We start with a 92-residue minibinder that lays one strand alongside a strand of its target, a SET domain-containing protein from Alphaproteobacteria.

The target, possibly one domain of the full protein: MKRVAIPLTVRPYQVTAIPGRGLGLTACSIIGPRTKIDDCFTWELPKRDIKHVTETVLNGNYFDHPLCSQRGLVAIGHISLINHDPEPNCEWRMVQVHDRWMVEAWSIRRLASGEELTFDYGYDPTSKG

The starting design: PPSPRGPSVVVFKRERETNDPDEVLAMTIRYTLDADGHVVEERTVVEDRRAGGSSRVSVTVSSVSSSGDPREELRRLYQERLAAFEAEVRSR

Predicted starting complex, target first:
Amino acid sequence: MKRVAIPLTVRPYQVTAIPGRGLGLTACSIIGPRTKIDDCFTWELPKRDIKHVTETVLNGNYFDHPLCSQRGLVAIGHISLINHDPEPNCEWRMVQVHDRWMVEAWSIRRLASGEELTFDYGYDPTSKG
Amino acid sequence: PPSPRGPSVVVFKRERETNDPDEVLAMTIRYTLDADGHVVEERTVVEDRRAGGSSRVSVTVSSVSSSGDPREELRRLYQERLAAFEAEVRSR
Repeated sequence: MKRVAIPLTVRPYQVTAIPGRGLGLTACSIIGPRTKIDDCFTWELPKRDIKHVTETVLNGNYFDHPLCSQRGLVAIGHISLINHDPEPNCEWRMVQVHDRWMVEAWSIRRLASGEELTFDYGYDPTSKG
Repeated sequence: PPSPRGPSVVVFKRERETNDPDEVLAMTIRYTLDADGHVVEERTVVEDRRAGGSSRVSVTVSSVSSSGDPREELRRLYQERLAAFEAEVRSR
């Protein structure tokens, strides 16, 4: 039986230690504007679970549900590592395929190699309050 | 109160085989939510053959003003479109 090499999917980013911000994603090639970078599936957090999330590592680490402000979506993949910037270079889109929610990361503008991918979270996650 | 900020684009994708085992209907609906509370719907239905035969594509674009929660309006719109899509699948 002859072995066939299966090419690995190459992502245009890598996981990087970002000084003062933990892990993040950085572009490892030029990424054009309005380009899909990655996607991943999610696990849904129902309303009853949200009040408990603040007692876990998921506090501040899930997306708002696109159809219900009282639910959340936990992204299972590298997209969850994208850090905050109030002037972001990326945005996310929520995509439901059949009955499962996916989150996609998309560039807003051109990204140079070495640039960190960022979202605008809508709040400052580094604020002490 | 929690931040109202969510994605400005929400997409639904459904794919169904019809009663013809070589025929697949695929529906993609893209909702864009603007700051003024308008919901823009772009609905695409593709009829494909598994063997790489002919395809047919139908595209509809519409806009709806929401007087209430745009997420609720989006949910209502999608449920109506989904029911229509499932009926179309059954009719084939």

All structures and binding changes here come from computation, not from the lab.

The binder's Val9, Val11 and Lys13 form backbone hydrogen bonds with target Met94, Gln96 and His98. Between them, binder Val10 and Phe12 rest on a patch made of target Pro66, Leu67 and Trp101, which the binder's helix also reaches through Arg71 and Leu74. In the binder's N-terminal loop, Arg5 forms a salt bridge with target Asp120. Each round edits the best design so far, which we call the parent.

Round one is F12L. Binder Phe12 lies against target Leu67, Gln96 and Trp101. Following this replacement, the complex is predicted to be less stable, so the parent stays. Leucine still meets Gln96 and Trp101 but misses Leu67, and new loop contacts with target Asn59 and Tyr121 do not compensate. The larger ring probably spans this patch better.

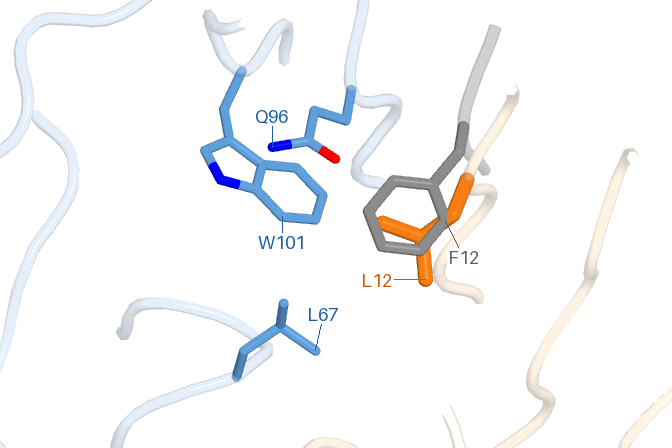
F12L, with the old side chain in gray, the new one in orange, and target Leu67, Gln96 and Trp101 in blue. Here and below, any dashes link polar atoms that lie close in one sampled model; the text follows the consensus of the predictions, so the two can differ.

Round two tries R14S, where the binder's arginine leans on target His98. The predicted effect on binding is negative, and we drop it. The variant cannot be placed reliably, so we can only infer that serine is too short to cover the histidine.

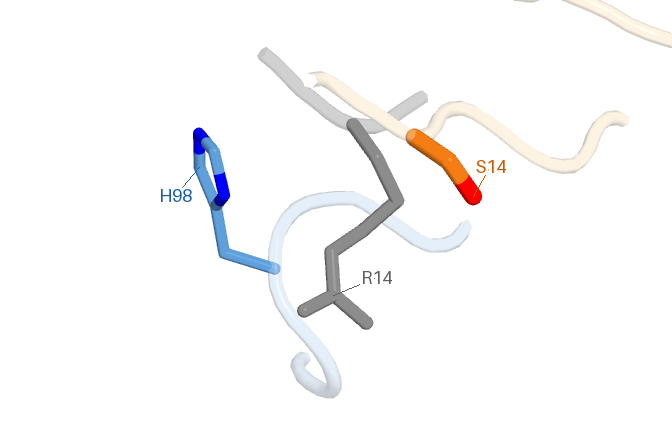
R14S beside target His98.

Round three combines V10P, E15D and R71L. Binder Val10 touches target Pro66 and Trp101, Glu15 grazes target His98, and Arg71 covers target Pro66, Leu67 and Ser69. In this variant, predicted recognition of the target is far poorer, and the parent stands. No dependable pose emerges. Proline lacks a backbone amide hydrogen and may distort the pairing strand, but we cannot separate the replacements.

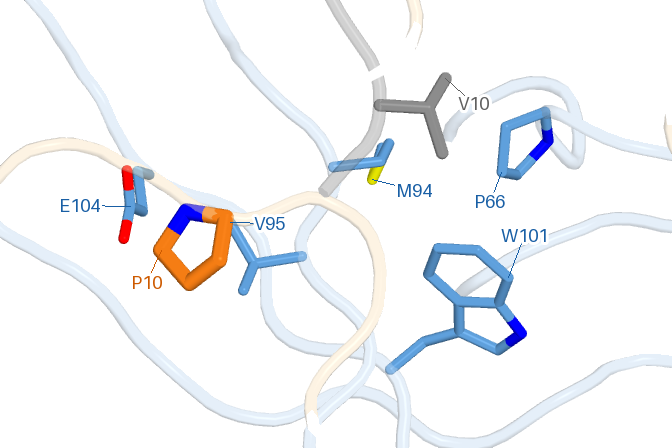
V10P laid onto the earlier design's pose, near target Pro66, Met94, Val95 and Trp101.

Round four makes L74A in the helix, where the leucine meets target Leu67. Built from the parent, this variant is predicted to be by far the weaker binder, and we discard it. Its placement is uncertain, but with only one side chain shortened, lost hydrophobic packing is the likely cause, whether against the target or within the binder.

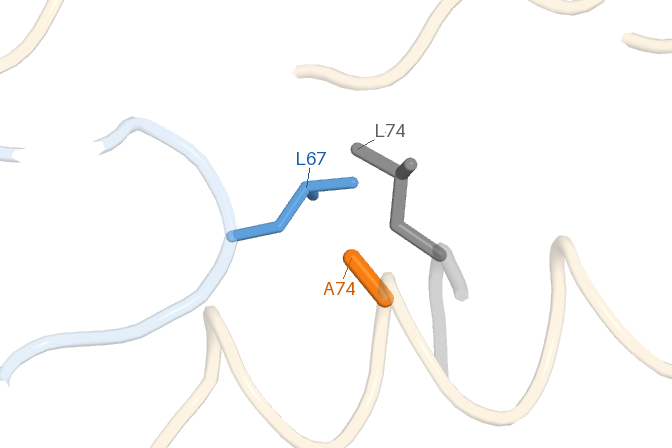
L74A beside target Leu67.

Round five is R71H, at the helix arginine lying over target Pro66, Leu67 and Ser69. Versus the parent, it is expected to be the weaker binder, so arginine stays. Histidine finds no lasting contact. Binder Arg75 now touches target Leu67, while binder Arg14 leaves target His98. Arginine's long, flexible side chain seems better suited to this target loop.

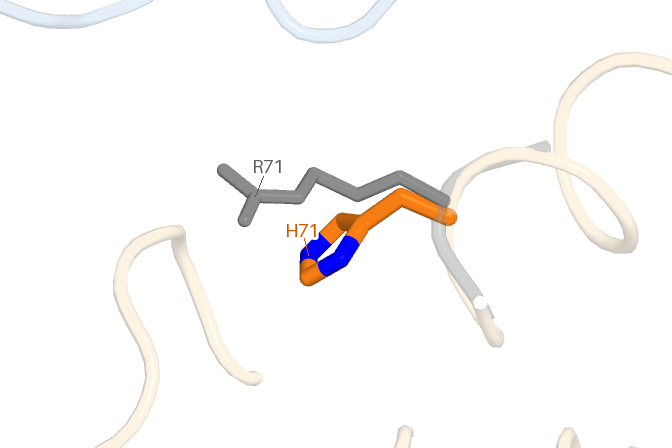
R71H, with the old binder laid onto the new pose.

Round six pairs P4K with K13V. Binder Pro4 has no regular partner, while Lys13 touches target Val95 and Val97 and pairs with the backbone of Gln96 and His98. Following these replacements, the modelled complex is more stable, and both enter the parent.

Lys4 now makes backbone hydrogen bonds with target Tyr62 and Asp64 and nestles among target Tyr62, Phe63, Trp92 and Tyr121. Nearby, binder Pro2 engages target Asn59 and Gly60, and binder Ser3 meets target Tyr62. Val13 keeps the strand pairing and target Val97, but loses Val95. Aromatic rings suit lysine's long hydrocarbon stem and positive tip, so the anchored loop is a plausible explanation, though neither replacement is tested alone.

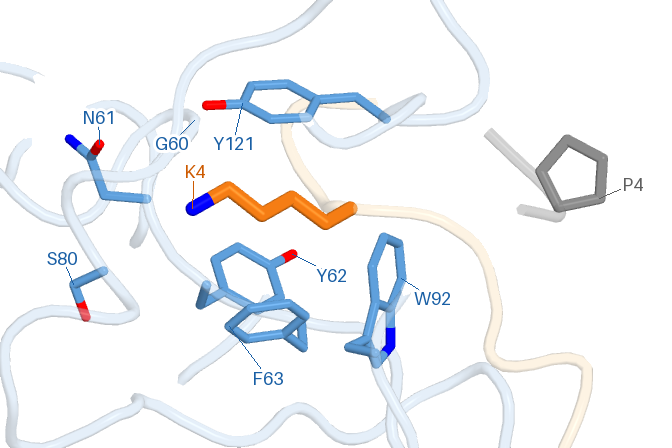
P4K among target Tyr62, Phe63, Trp92 and Tyr121, with the old binder laid onto the new pose.

Round seven brings P7L and F12P. Binder Pro7 sits on target Pro66, Trp92 and Met94, and Phe12 on target Leu67, Gln96 and Trp101. The computed effect on binding is strongly negative, and neither is kept. There is no trustworthy pose to inspect. Proline at position 12 removes the ring and probably disturbs the strand, though P7L may contribute.

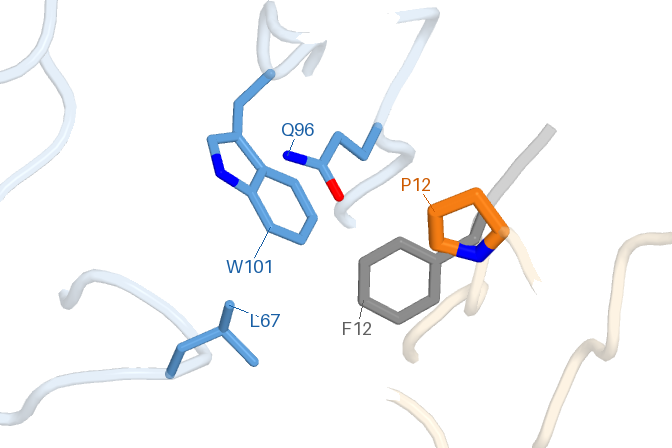
F12P with target Leu67, Gln96 and Trp101.

Round eight makes K4L, R71M and L74V. Binder Lys4 occupies the aromatic pocket, and Leu74 now only brushes target Leu67. Binder Arg71 forms a salt bridge with target Asp64, bonds to the backbone of His65 and touches Pro66. In this variant, predicted recognition is far poorer, so the parent holds. Its position on the target is unresolved. Leucine and methionine remove positive charges that suit the rings and the aspartate, which may explain the loss, but no replacement is isolated.

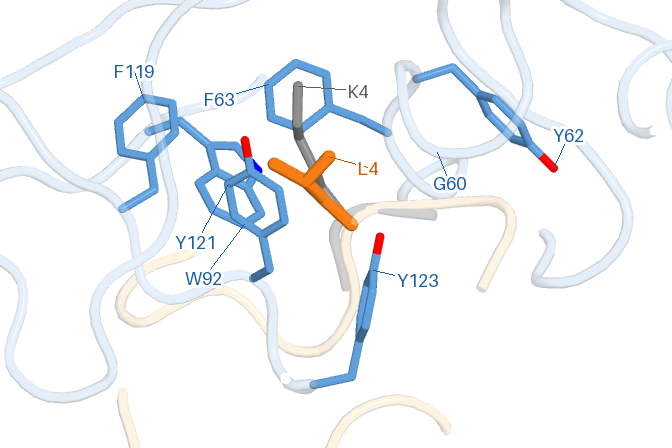
K4L among target Tyr62, Phe63, Trp92 and Tyr121.

Round nine tries S3L, R5Q and L74H. Binder Ser3 touches target Tyr62 and hydrogen-bonds to Asp64. Binder Arg5 runs along target Tyr121, Gly122 and Tyr123, and Leu74 skims target Leu67. Made from the parent, this variant is predicted to bind far more weakly, and we set it aside. Leu3 keeps Tyr62 but trades the Asp64 bond for a backbone bond to target Tyr123. Gln5 loses target Gly122, and His74 hardly reaches target Leu67. The lost hydrogen bonds, or a more polar residue at position 74, could be responsible.

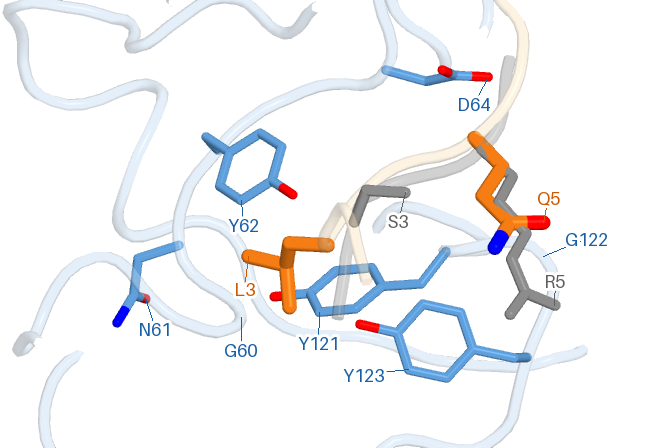
R5Q and S3L near target Tyr62, Asp64, Tyr121, Gly122 and Tyr123.

Round ten couples K4A, in the aromatic pocket, with R14E, where the arginine rests on target His98. Versus the parent, this is expected to be a much weaker binder, and it goes no further. Neither new residue holds a contact. Binder Pro2 also loses its bond to target Gly60, and Val13 lets go of target Gln96 and Val97. Both ends of the interface appear to loosen, so either replacement could matter.

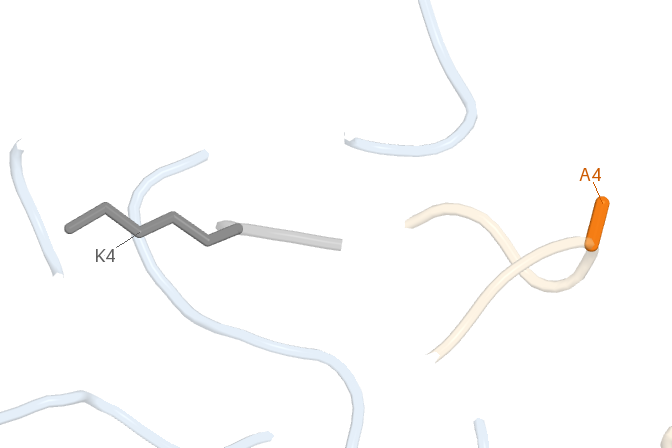
K4A, with the old binder laid onto the new pose.

Round eleven changes the strand with V9Y, V11R and E15I. Binder Val9 and Val11 pair with the target backbone and touch target Arg93 and Val95 respectively, while Glu15 just reaches target His98. Following these replacements, the predicted complex is far less stable, and the parent remains. Arg11 keeps its contacts and adds a salt bridge to target Glu104, and Ile15 stays marginal, but Tyr9 loses the backbone bond to target Met94. Perhaps compact valines support strand pairing in a way that an extra salt bridge cannot replace.

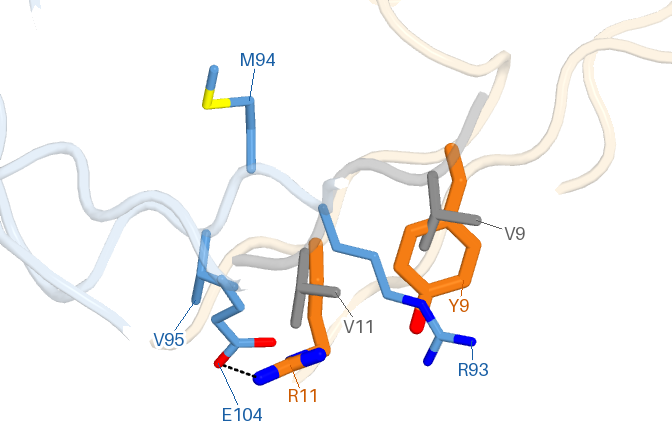
V11R and V9Y with target Arg93, Met94, Val95 and Glu104.

Round twelve introduces H38Y, D48R and S63V, at binder positions with no consistent target contact. The predicted effect on binding is positive, and all three are carried forward. The new residues do not engage the target either, although binder Leu74 settles back against target Leu67. An effect through the binder's own fold is possible, but the contacts do not establish a cause.

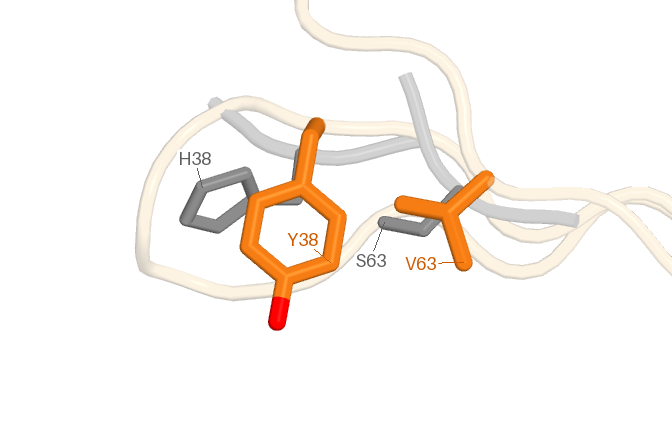
H38Y and S63V on the binder.

Round thirteen is P1Q, P2A and R5E. Binder Pro1 touches target Ile50 and Thr54, Pro2 meets target Gly60 and Tyr123, and Arg5 follows target Tyr121 through Tyr123. In this variant, predicted recognition is essentially intact, but without a gain we keep the parent. Gln1 comes free, while Ala2 and Glu5 retain the backbone bonds to target Gly60 and Tyr121. Glu5 sits near the like charge of target Asp64, and binder Ser8 picks up target Glu91 and Trp92. Backbone bonding may matter more than side chains at these positions, or the gains may offset the losses.

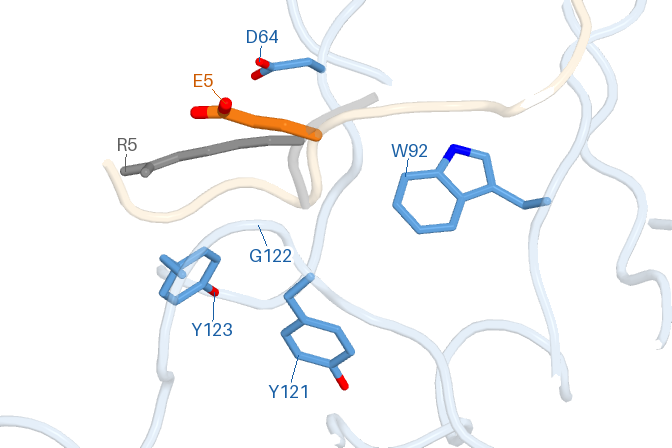
R5E near target Asp64, Trp92, Tyr121, Gly122 and Tyr123.

Round fourteen combines K4P, R71A and R75A. Binder Lys4 fills the pocket, Arg71 spans target Asp64 through Leu67, and Arg75 touches target Leu67. Derived from the parent, this variant is computed to be much the weaker binder, and we pass over it. Pro4 still touches target Phe63, Trp92 and Tyr121 but loses the backbone bonds to Tyr62 and Asp64. Both alanines reach target Leu67, yet position 71 gives up its salt bridge and hydrogen bond. Nonpolar contact alone apparently cannot stand in for those polar interactions.

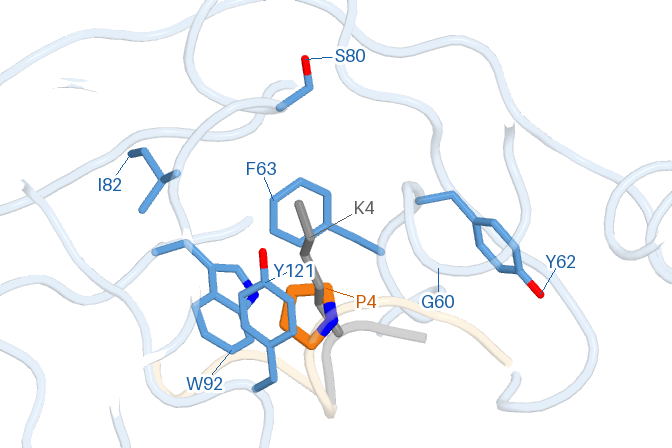
K4P among target Tyr62, Phe63, Trp92 and Tyr121.

Round fifteen makes V45T in the binder's third strand, where valine has no settled target partner. Versus the parent, it is expected to be the stronger binder, and it becomes the new parent. Thr45 also stays off the target. Binder Ser8 gains hydrogen bonds with target Glu91 and Trp92, while Arg5 loses target Tyr123, Pro7 loses target Pro66, and Val13 loses its bond to target His98. The benefit is presumably indirect, and these contacts do not explain how threonine produces it.

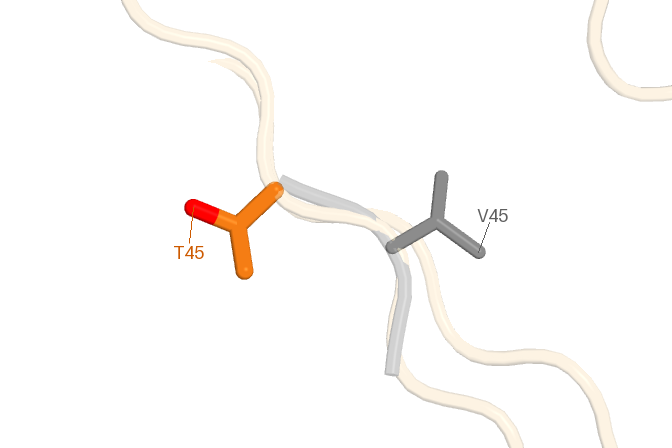
V45T on the binder.

Round sixteen tries E17P, T44V and S91A, at binder residues that make no sustained contact with the target. Following these replacements, the modelled complex is about equally stable, and the parent is retained. The new side chains likewise stay out of the interface, which probably explains the small response.

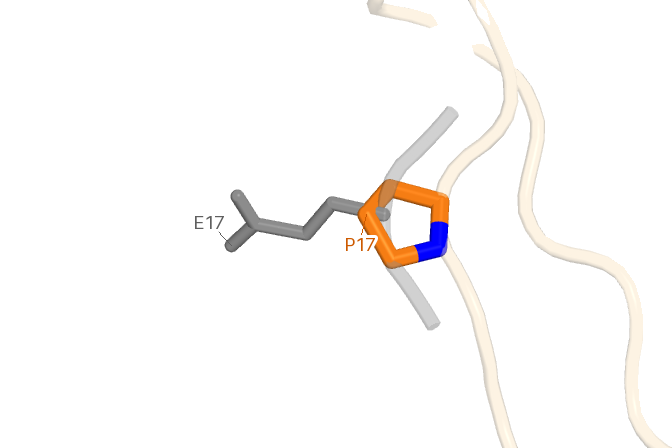
E17P on the binder.

The best design is therefore the one from round fifteen, carrying P4K, K13V, H38Y, V45T, D48R and S63V. It is predicted to bind far better than the start, with a confidently modelled interface.

Its sequence: PPSKRGPSVVVFVRERETNDPDEVLAMTIRYTLDADGYVVEERTTVERRRAGGSSRVSVTVSVVSSSGDPREELRRLYQERLAAFEAEVRSR

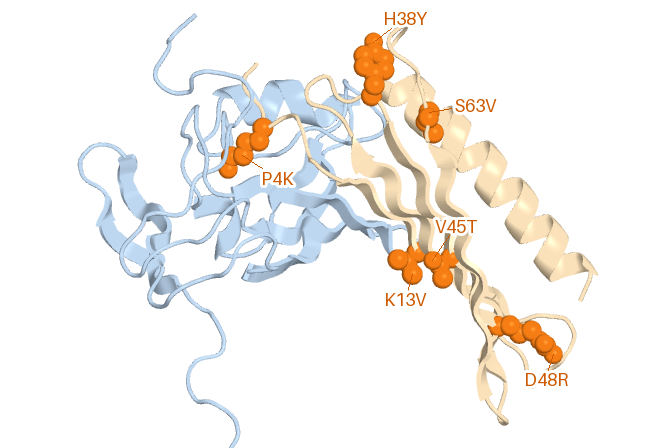
The final complex, with the target in pale blue, the binder in pale orange, and side chains that differ from the start as orange spheres.

So what does this target want from a binder? The predictions favor lysine at binder position 4, with its side chain among target Tyr62, Phe63, Trp92 and Tyr121 and its backbone bonded to the target. They favor a regular strand from positions 9 to 13, with compact valines and an aromatic Phe12 reaching target Leu67 and Trp101. From the helix, they favor a long, positive Arg71 by target Asp64 and a hydrophobic Leu74 on target Leu67.

They argue against shortening binder Phe12, Arg14, Arg71 or Leu74. Less directly, since those replacements come in groups, they warn against replacing Lys4, putting proline into the paired strand, or swapping its valines for bulky residues. Binder positions 1, 2 and 5 look more forgiving, and positions outside the interface can improve predicted binding even when the contacts do not show why.